User: A single arginine sits in a loop beside the helices that form most of this site on dihydroneopterin aldolase from Candidatus Paracaedibacteraceae. I have a nanobody design for that surface.

Target sequence: MVKTLVFPNARRVPKLNKTWTLLINDVVFQTYIGINPEEALARQTVRLNLRCQVSMPVPDDKNYHGQFVCYDQLIKSITSLAQSRHIHLVETLAEEIATLCLADKRMNHVWCRVEKLDVYSNATSVGVEIERERNE

Starting nanobody: DVQLVESGGGVVQPGGSLRLSCVASGYLNGATLMGWYRQAPGKEREKVAHILGSSLTDYADSAKGRFTISRDESKNTVYLQMNSLRPEDTAAYYCRAQDFLRLKEYWGQGTLVTVSS

Here is the predicted structure of the unmutated complex.
């Protein structure tokens, strides 16, 4: 569905980038995660929260193809990454999710929280939260 | 479509070194998990190493401390530096690319590594 973004070359009226935050809240999925041997036997529930700073020209509602960050594709990509193999540490998963987000050059900053929901009966969750930004 | 071509395999004595290369003929983005797998005769294919982006690496236990995976995005190439080679490292080595943005997977045709005196 998503195509390479087409950037207009308008020498008379420069395209100004605007900044907004893409929000993905409370995506819940099952995956293999954890360092204990029994954790390789069953998937655990993981919750993801993202806030991504996007910088790009304001999309044209009439000509929008490739002119937006597709959150549907991003969620699918993250889920595929998380389920591609047994990842031992939530820290590792968070780093990989942030790297995946920042592969889109329009994203300048990612706040990423990854939580395991099944670890303790007396805690809603345990996990990590990171912030990463694009470096040259 | 993406094609992966491995090179750098060959025959080497125990304790020797080889550097494998995998060149992609097509665009691969930073959201692509690149990796090396190997298959010895009569055995199942197993992971050796993989890398996401430029620096997020993971190694099989058999490779830790001896092998290094790296990626040169400008050359669209992933490398496997193999040091202190042992006879049990003898296998066909395959490059794999898993593109999480396009949800596509690609394999190379393999390069043979033989460690023997």
């Amino acid at each position: 569905m998503v195509k390479t973004l087409v950037f207009p070359n308008a020498r008379r009226v420069p395209k100004l980038n605007k900044t907004w935050t893409l929000l993905i809240n409370d995506v819940v999925f099952q995956t293999y995660i954890g360092i204990n041997p029994e954790e390789a036997l069953a998937r655990q529930t993981v919750r993801l929260n993202l806030r991504c700073q996007v910088s790009m020209p304001v999309p044209d509602d009439k000509n929008y193809h490739g002119q937006f960050v597709c959150y549907d594709q991003l969620i699918k990509s993250i889920t595929s990454l998380a389920q591609s193999r047994h990842i031992h540490l939530v820290e590792t998963l968070a780093e990989e999710i942030a790297t995946l987000c920042l592969a889109d050059k329009r994203m300048n900053h990612v706040w990423c929280r990854v939580e395991k929901l099944d670890v303790y009966s007396n805690a809603t969750s345990v996990g990590v939260e990171i912030e990463r930004e694009r470096n040259e | 479509d993406v094609q992966l071509v491995e090179s750098g395999g060959g025959v080497v004595q125990p304790g020797g070194s080889l550097r494998l290369s995998c060149v992609a003929s097509g665009y691969l983005n930073g959201a692509t998990l690149m990796g090396w797998y190997r298959q010895a005769p009569g055995k199942e294919r197993e992971k050796v190493a993989h890398i996401l982006g430029s620096s997020l690496t993971d190694y099989a236990d058999s490779a830790k401390g001896r092998f290094t995976i790296s990626r040169d995005e400008s050359k669209n190439t992933v490398y496997l530096q193999m040091n202190s080679l042992r006879p049990e490292d003898t296998a066909a080595y395959y490059c794999r690319a898993q593109d999480f943005l396009r949800l596509k997977e690609y394999w190379g045709q393999g390069t043979l590594v033989t460690v023997s005196s």

How do they meet?

Advisor: All structures and binding outcomes here come from computation, not measurement. Numbering is sequential along each chain, with no antibody scheme. In the nanobody's CDR2, H50 hydrogen-bonds to that arginine, target R85, while L52 and L56 lie against target E96 and T99. In CDR3, F100 rests on target S77, S80, L81, S84 and L100, and the backbones of F100 and L101 hydrogen-bond to target S77 and Q73, respectively.

User: Taking that as the baseline, what do the nanobody substitutions L101G and L103R do together?

Advisor: They bring a large predicted loss. The baseline bonds to target Q73 through L101 and grazes target K76 with L103, but the mutant has no reliable binding position. Glycine may loosen CDR3, or arginine may be repelled by the lysine.

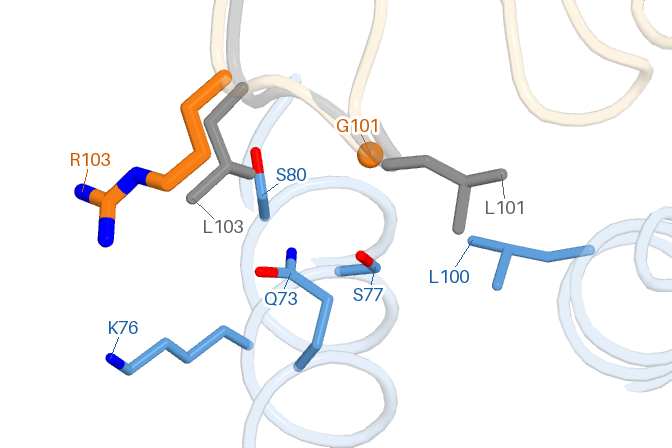
L101G and L103R laid onto the baseline pose near target Q73, K76 and S77, with old side chains gray, new ones orange and target residues blue. In every panel, a dashed line is a polar contact in that particular model; some don't hold up in repeat predictions, and the text doesn't count them.

User: What about G30I in CDR1?

Advisor: Predicted binding is essentially unchanged. The glycine only brushes target T99 and A103, whereas isoleucine settles against A103, and nanobody L101 gains contact with target L100. The added contact brings no clear benefit, so the baseline stays.

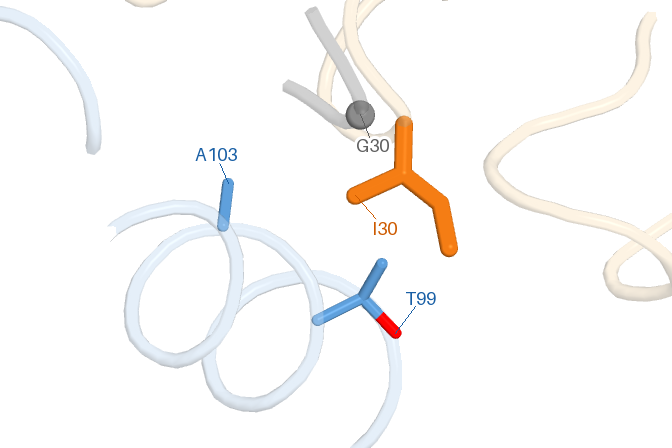
G30I beside target T99 and A103.

User: And L52I with L56I?

Advisor: Predicted binding is much weaker. Both leucines lie along target E96 and T99, and with isoleucines no dependable pose emerges. Isoleucine branches closer to the backbone, which may spoil the fit at either position.

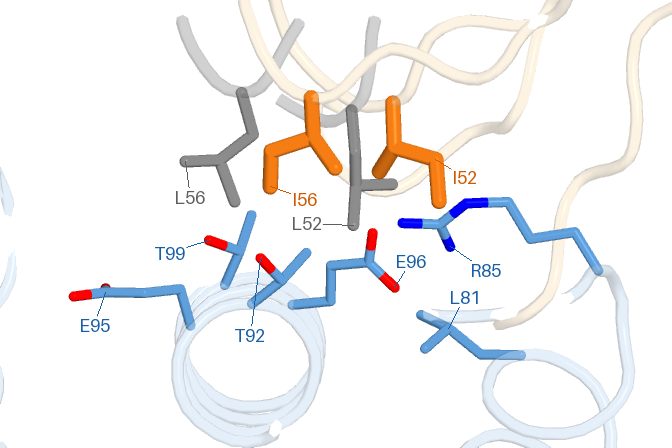
L52I and L56I near target E95, E96 and T99.

User: How does M34I fare?

Advisor: It gives a predicted gain and becomes the baseline. Neither side chain touches the target consistently, so contacts do not explain it. This position usually points into a nanobody's core, where isoleucine might steady CDR1.

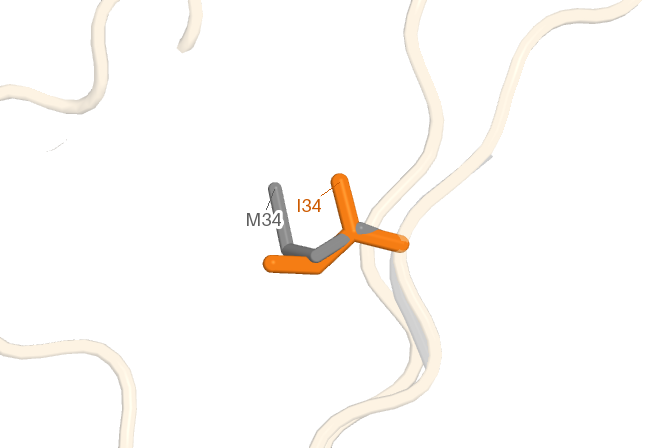
M34I, with no target residue close enough to draw.

User: What happens with F100Y?

Advisor: The predicted loss is large. Phenylalanine sits against target S80, L81 and S84, while the tyrosine mutant cannot be placed with confidence. Only a hydroxyl is added, which suggests that the spot lacks room or a bonding partner for it.

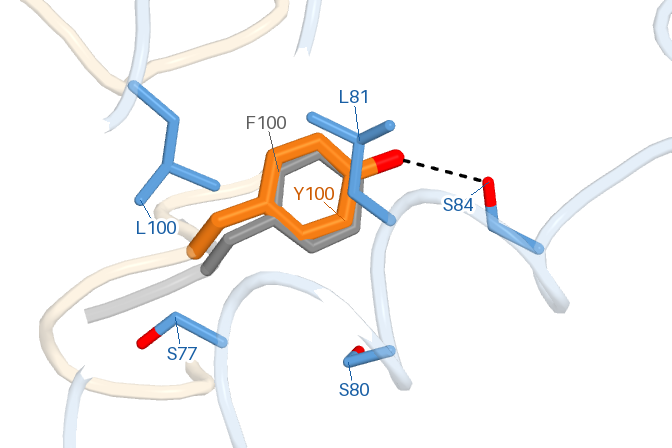
F100Y among target S77, S80, L81, S84 and L100.

User: Suppose G30I is combined with L52F.

Advisor: Predicted binding is stronger, and both substitutions enter the baseline. F52 keeps the leucine's contacts with target E96 and T99 and also reaches L81, while I30 rests on target T99 and A103. Nanobody L33 replaces H50 against target R85, L101 gains target L100 and A103, and L56 leaves target E95. Since G30I alone made little difference earlier, the ring's reach to a hydrophobic leucine is the likelier cause, though L52F is not tested separately.

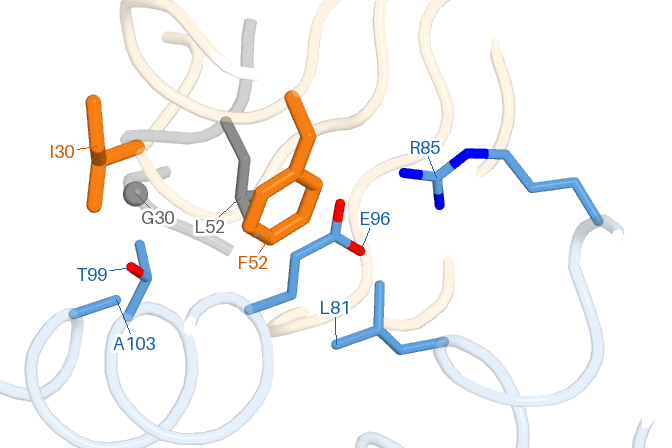
L52F and G30I near target L81, E96, T99 and A103.

User: What does L103T do in CDR3?

Advisor: It comes out as a predicted loss. Leucine lies against target K76, whereas threonine hydrogen-bonds to target Q73, and the backbone bond from nanobody L101 to Q73 disappears. The new bond seems a poor trade for the old one plus the contact with lysine.

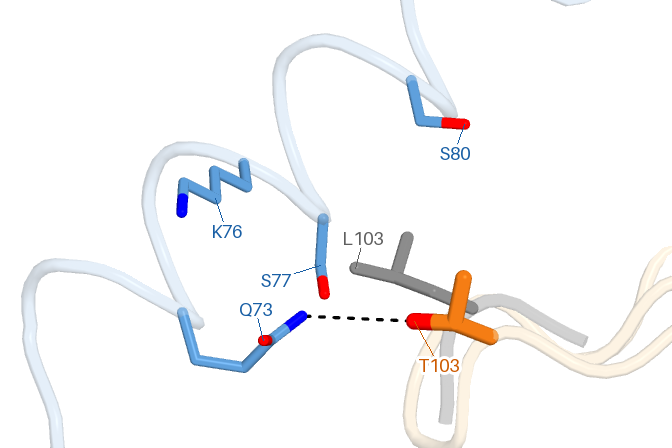
L103T near target Q73 and K76.

User: And F100L?

Advisor: Binding is predicted to be far weaker. The baseline's ring contacts with target S80, L81 and S84 give way to an uncertain pose. Leucine is hydrophobic too, so the size and flat shape of phenylalanine probably matter.

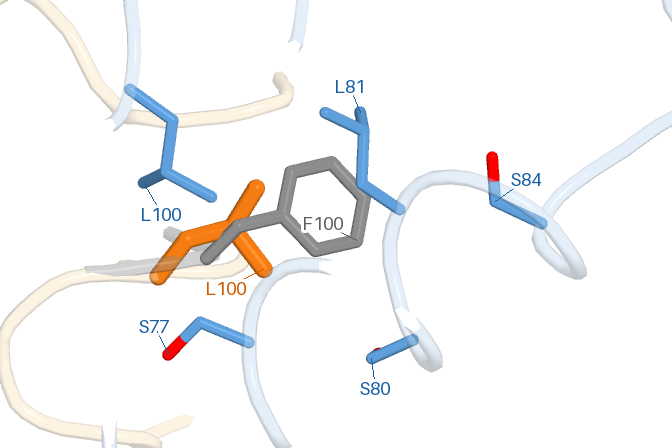
F100L among target S77, S80, L81, S84 and L100.

User: Does I30V change anything?

Advisor: The prediction hardly moves, and the baseline keeps isoleucine. Valine touches the same target residues, T99 and A103, so the extra carbon appears dispensable.

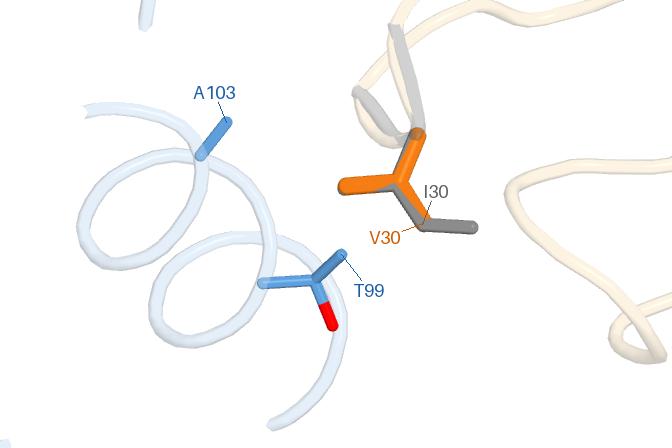
I30V beside target T99 and A103.

User: What about A31G with S54N?

Advisor: Predicted binding stays about level, and neither is kept. Without its methyl group, nanobody position 31 only skims target L100, and L101 loses that contact too. Nanobody N29 picks up target A103, perhaps compensating. Position 54 makes no lasting contact with either side chain.

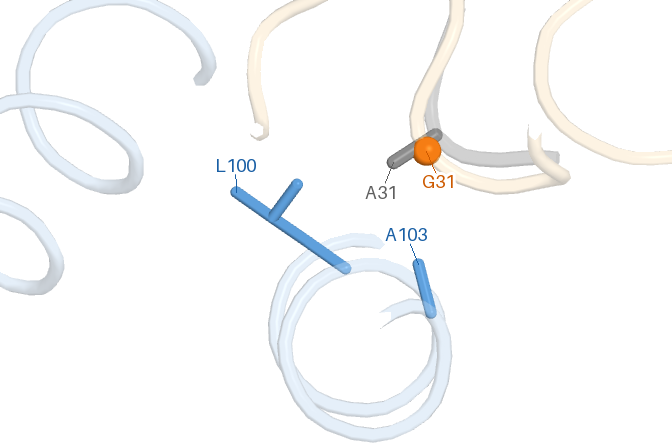
A31G near target L100 and A103.

User: How do F100V and L103M fare together?

Advisor: They produce a large predicted loss. F100 contacts target S80, L81 and S84 and L103 contacts target K76 in the baseline, but the mutant finds no convincing pose. A valine too small to replace the ring would fit the earlier results, although methionine may contribute.

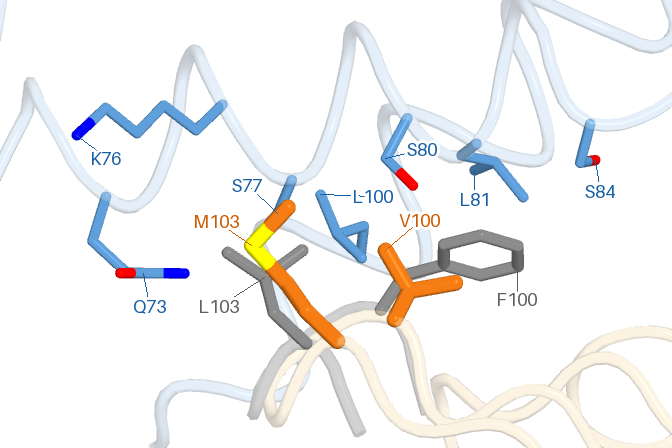
F100V and L103M near target K76, S77, S80, L81 and S84.

User: What about F52Y with L56S?

Advisor: This pair yields a predicted gain and becomes the baseline. Y52 retains the ring's contacts with target L81, E96 and T99 and adds a hydrogen bond to the backbone of E96. S56 also hydrogen-bonds to target E96, where leucine merely lay against it. Hydroxyls plausibly suit this polar part of the helix, but the credit cannot be divided between them.

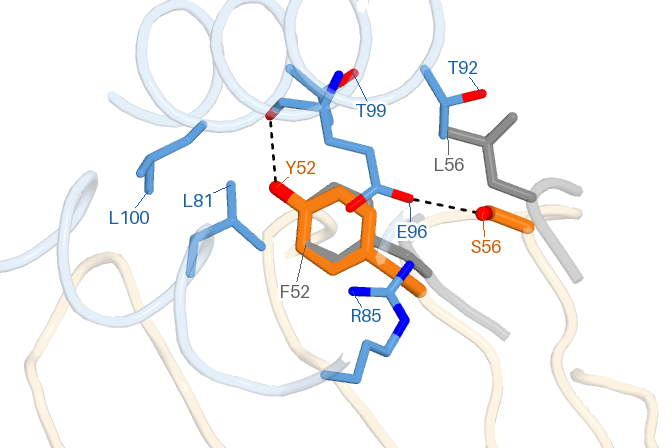
F52Y and L56S near target L81, E96 and T99.

User: And L33F with S56K?

Advisor: Predicted binding is weaker. F33 keeps the contact with target R85 and adds L81, and nanobody I30 reaches target A103. However, K56 loses serine's hydrogen bond and only grazes target T92, E95 and E96, despite a charge that complements the glutamates. Either the bulkier ring or the loosely placed lysine could be responsible.

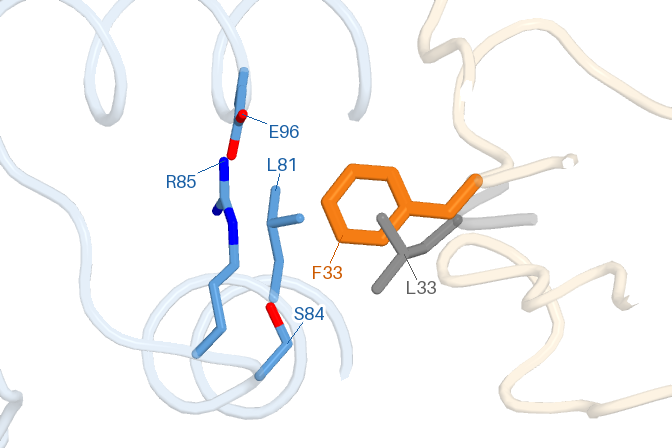
L33F near target L81 and R85.

User: What do H50R and F100A do?

Advisor: The result is a large predicted loss, with no trustworthy pose. Alanine removes the ring that covers target S80, L81, S84 and L100. H50 has only a glancing contact with target R85, but an arginine there could introduce repulsion, so both substitutions are suspects.

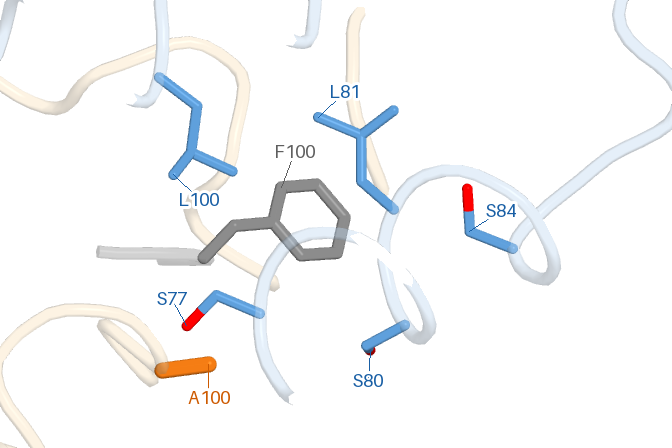
F100A among target S77, S80, L81, S84 and L100.

User: How about I30L?

Advisor: There is no appreciable predicted change, so isoleucine stays. Leucine makes lighter contact with target T99, which suggests that little depends on close packing here.

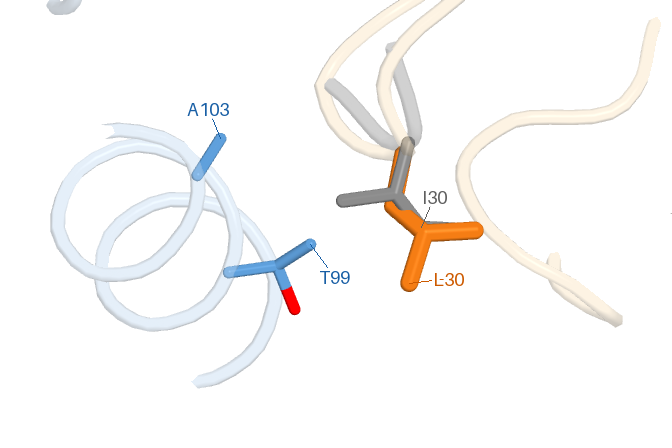
I30L beside target T99 and A103.

User: What if Y52L and S56L restore the starting leucines?

Advisor: Predicted binding is much weaker. L52 still touches target E96 and T99 but misses L81, and both hydrogen bonds to E96 vanish as L56 lies against target E95 and E96. Nanobody L103 also leaves target K76. H50 regains its bond to target R85 and I30 touches target A103, but these apparently cannot compensate.

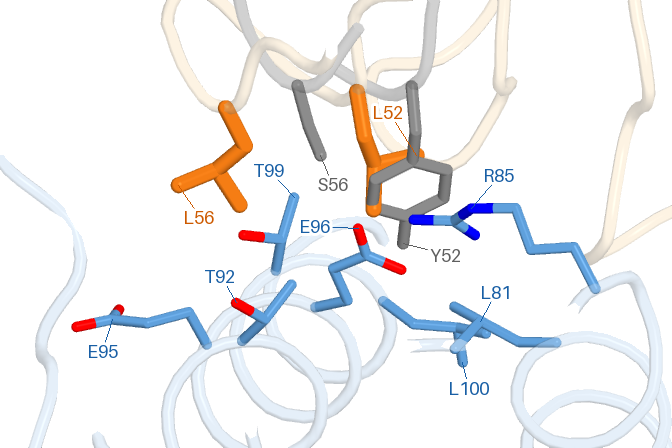
Y52L and S56L near target L81, E95, E96 and T99.

User: And I30V with S56F?

Advisor: The pair is roughly neutral in predicted binding, and the baseline stands. V30 touches target A103 as well as T99. F56 exchanges serine's hydrogen bond for packing along target T92, E95 and E96. As I30V was neutral earlier, broader packing may be able to replace that bond.

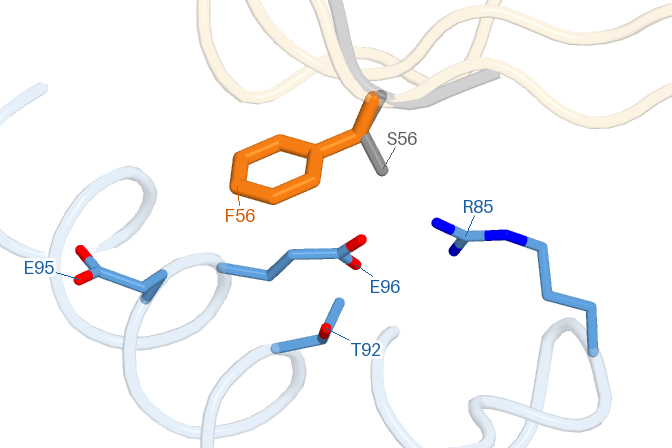
S56F near target T92, E95 and E96.

User: What does Y52V do?

Advisor: It causes a large predicted loss. Valine touches only target E96, giving up L81, T99 and the bond to the backbone. Nanobody I30 loses target T99 and L33 loses target R85, though A31 picks up T99. This single substitution suggests that the tyrosine both grips the target and helps seat its neighbors.

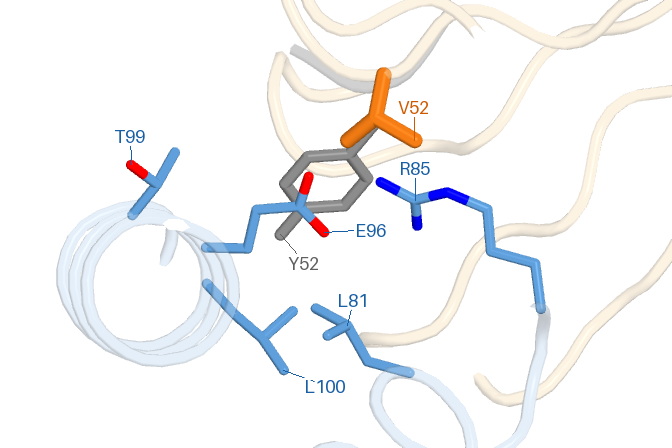
Y52V near target L81, E96 and T99.

User: Which design is best overall, and what does this target want?

Advisor: The best carries G30I, M34I, L52Y and L56S. Its predicted binding is much stronger than the starting nanobody's, and its interface is modelled with confidence.

Final nanobody: DVQLVESGGGVVQPGGSLRLSCVASGYLNIATLIGWYRQAPGKEREKVAHIYGSSSTDYADSAKGRFTISRDESKNTVYLQMNSLRPEDTAAYYCRAQDFLRLKEYWGQGTLVTVSS

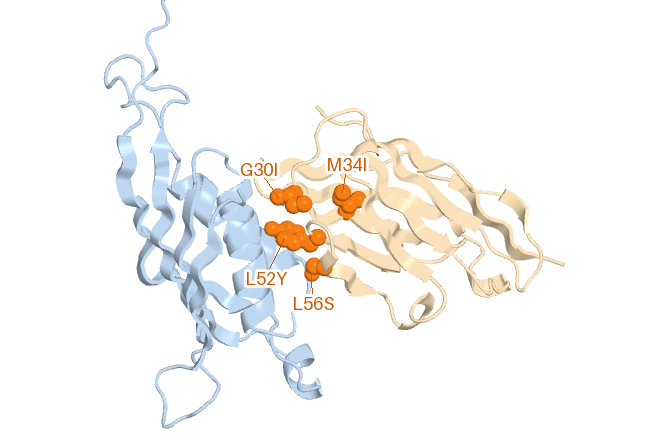
The final complex, with the target pale blue, the nanobody pale orange and side chains that differ from the start as orange spheres.

The predictions favor two aromatic anchors on the nanobody, both touching target L81. Position 100 wants phenylalanine, which also covers target S80, S84 and L100 while its backbone bonds to S77. Position 52 wants a ring reaching target E96 and T99, and tyrosine can also bond to the E96 backbone.

Around these anchors, the predictions favor keeping L101, with its backbone bond to target Q73, L103 against target K76, and L33 against target R85. Isoleucine is preferred to methionine at nanobody position 34, away from the interface. Position 56 accepts a serine that bonds to target E96 or a phenylalanine that packs there, and position 30 tolerates isoleucine, valine or leucine.

They disfavor tyrosine or smaller side chains at nanobody position 100, aliphatic side chains at 52, and threonine at 103. Every mutant that adds a positive charge also has weaker predicted binding, but each carries a second substitution, so that warning is tentative.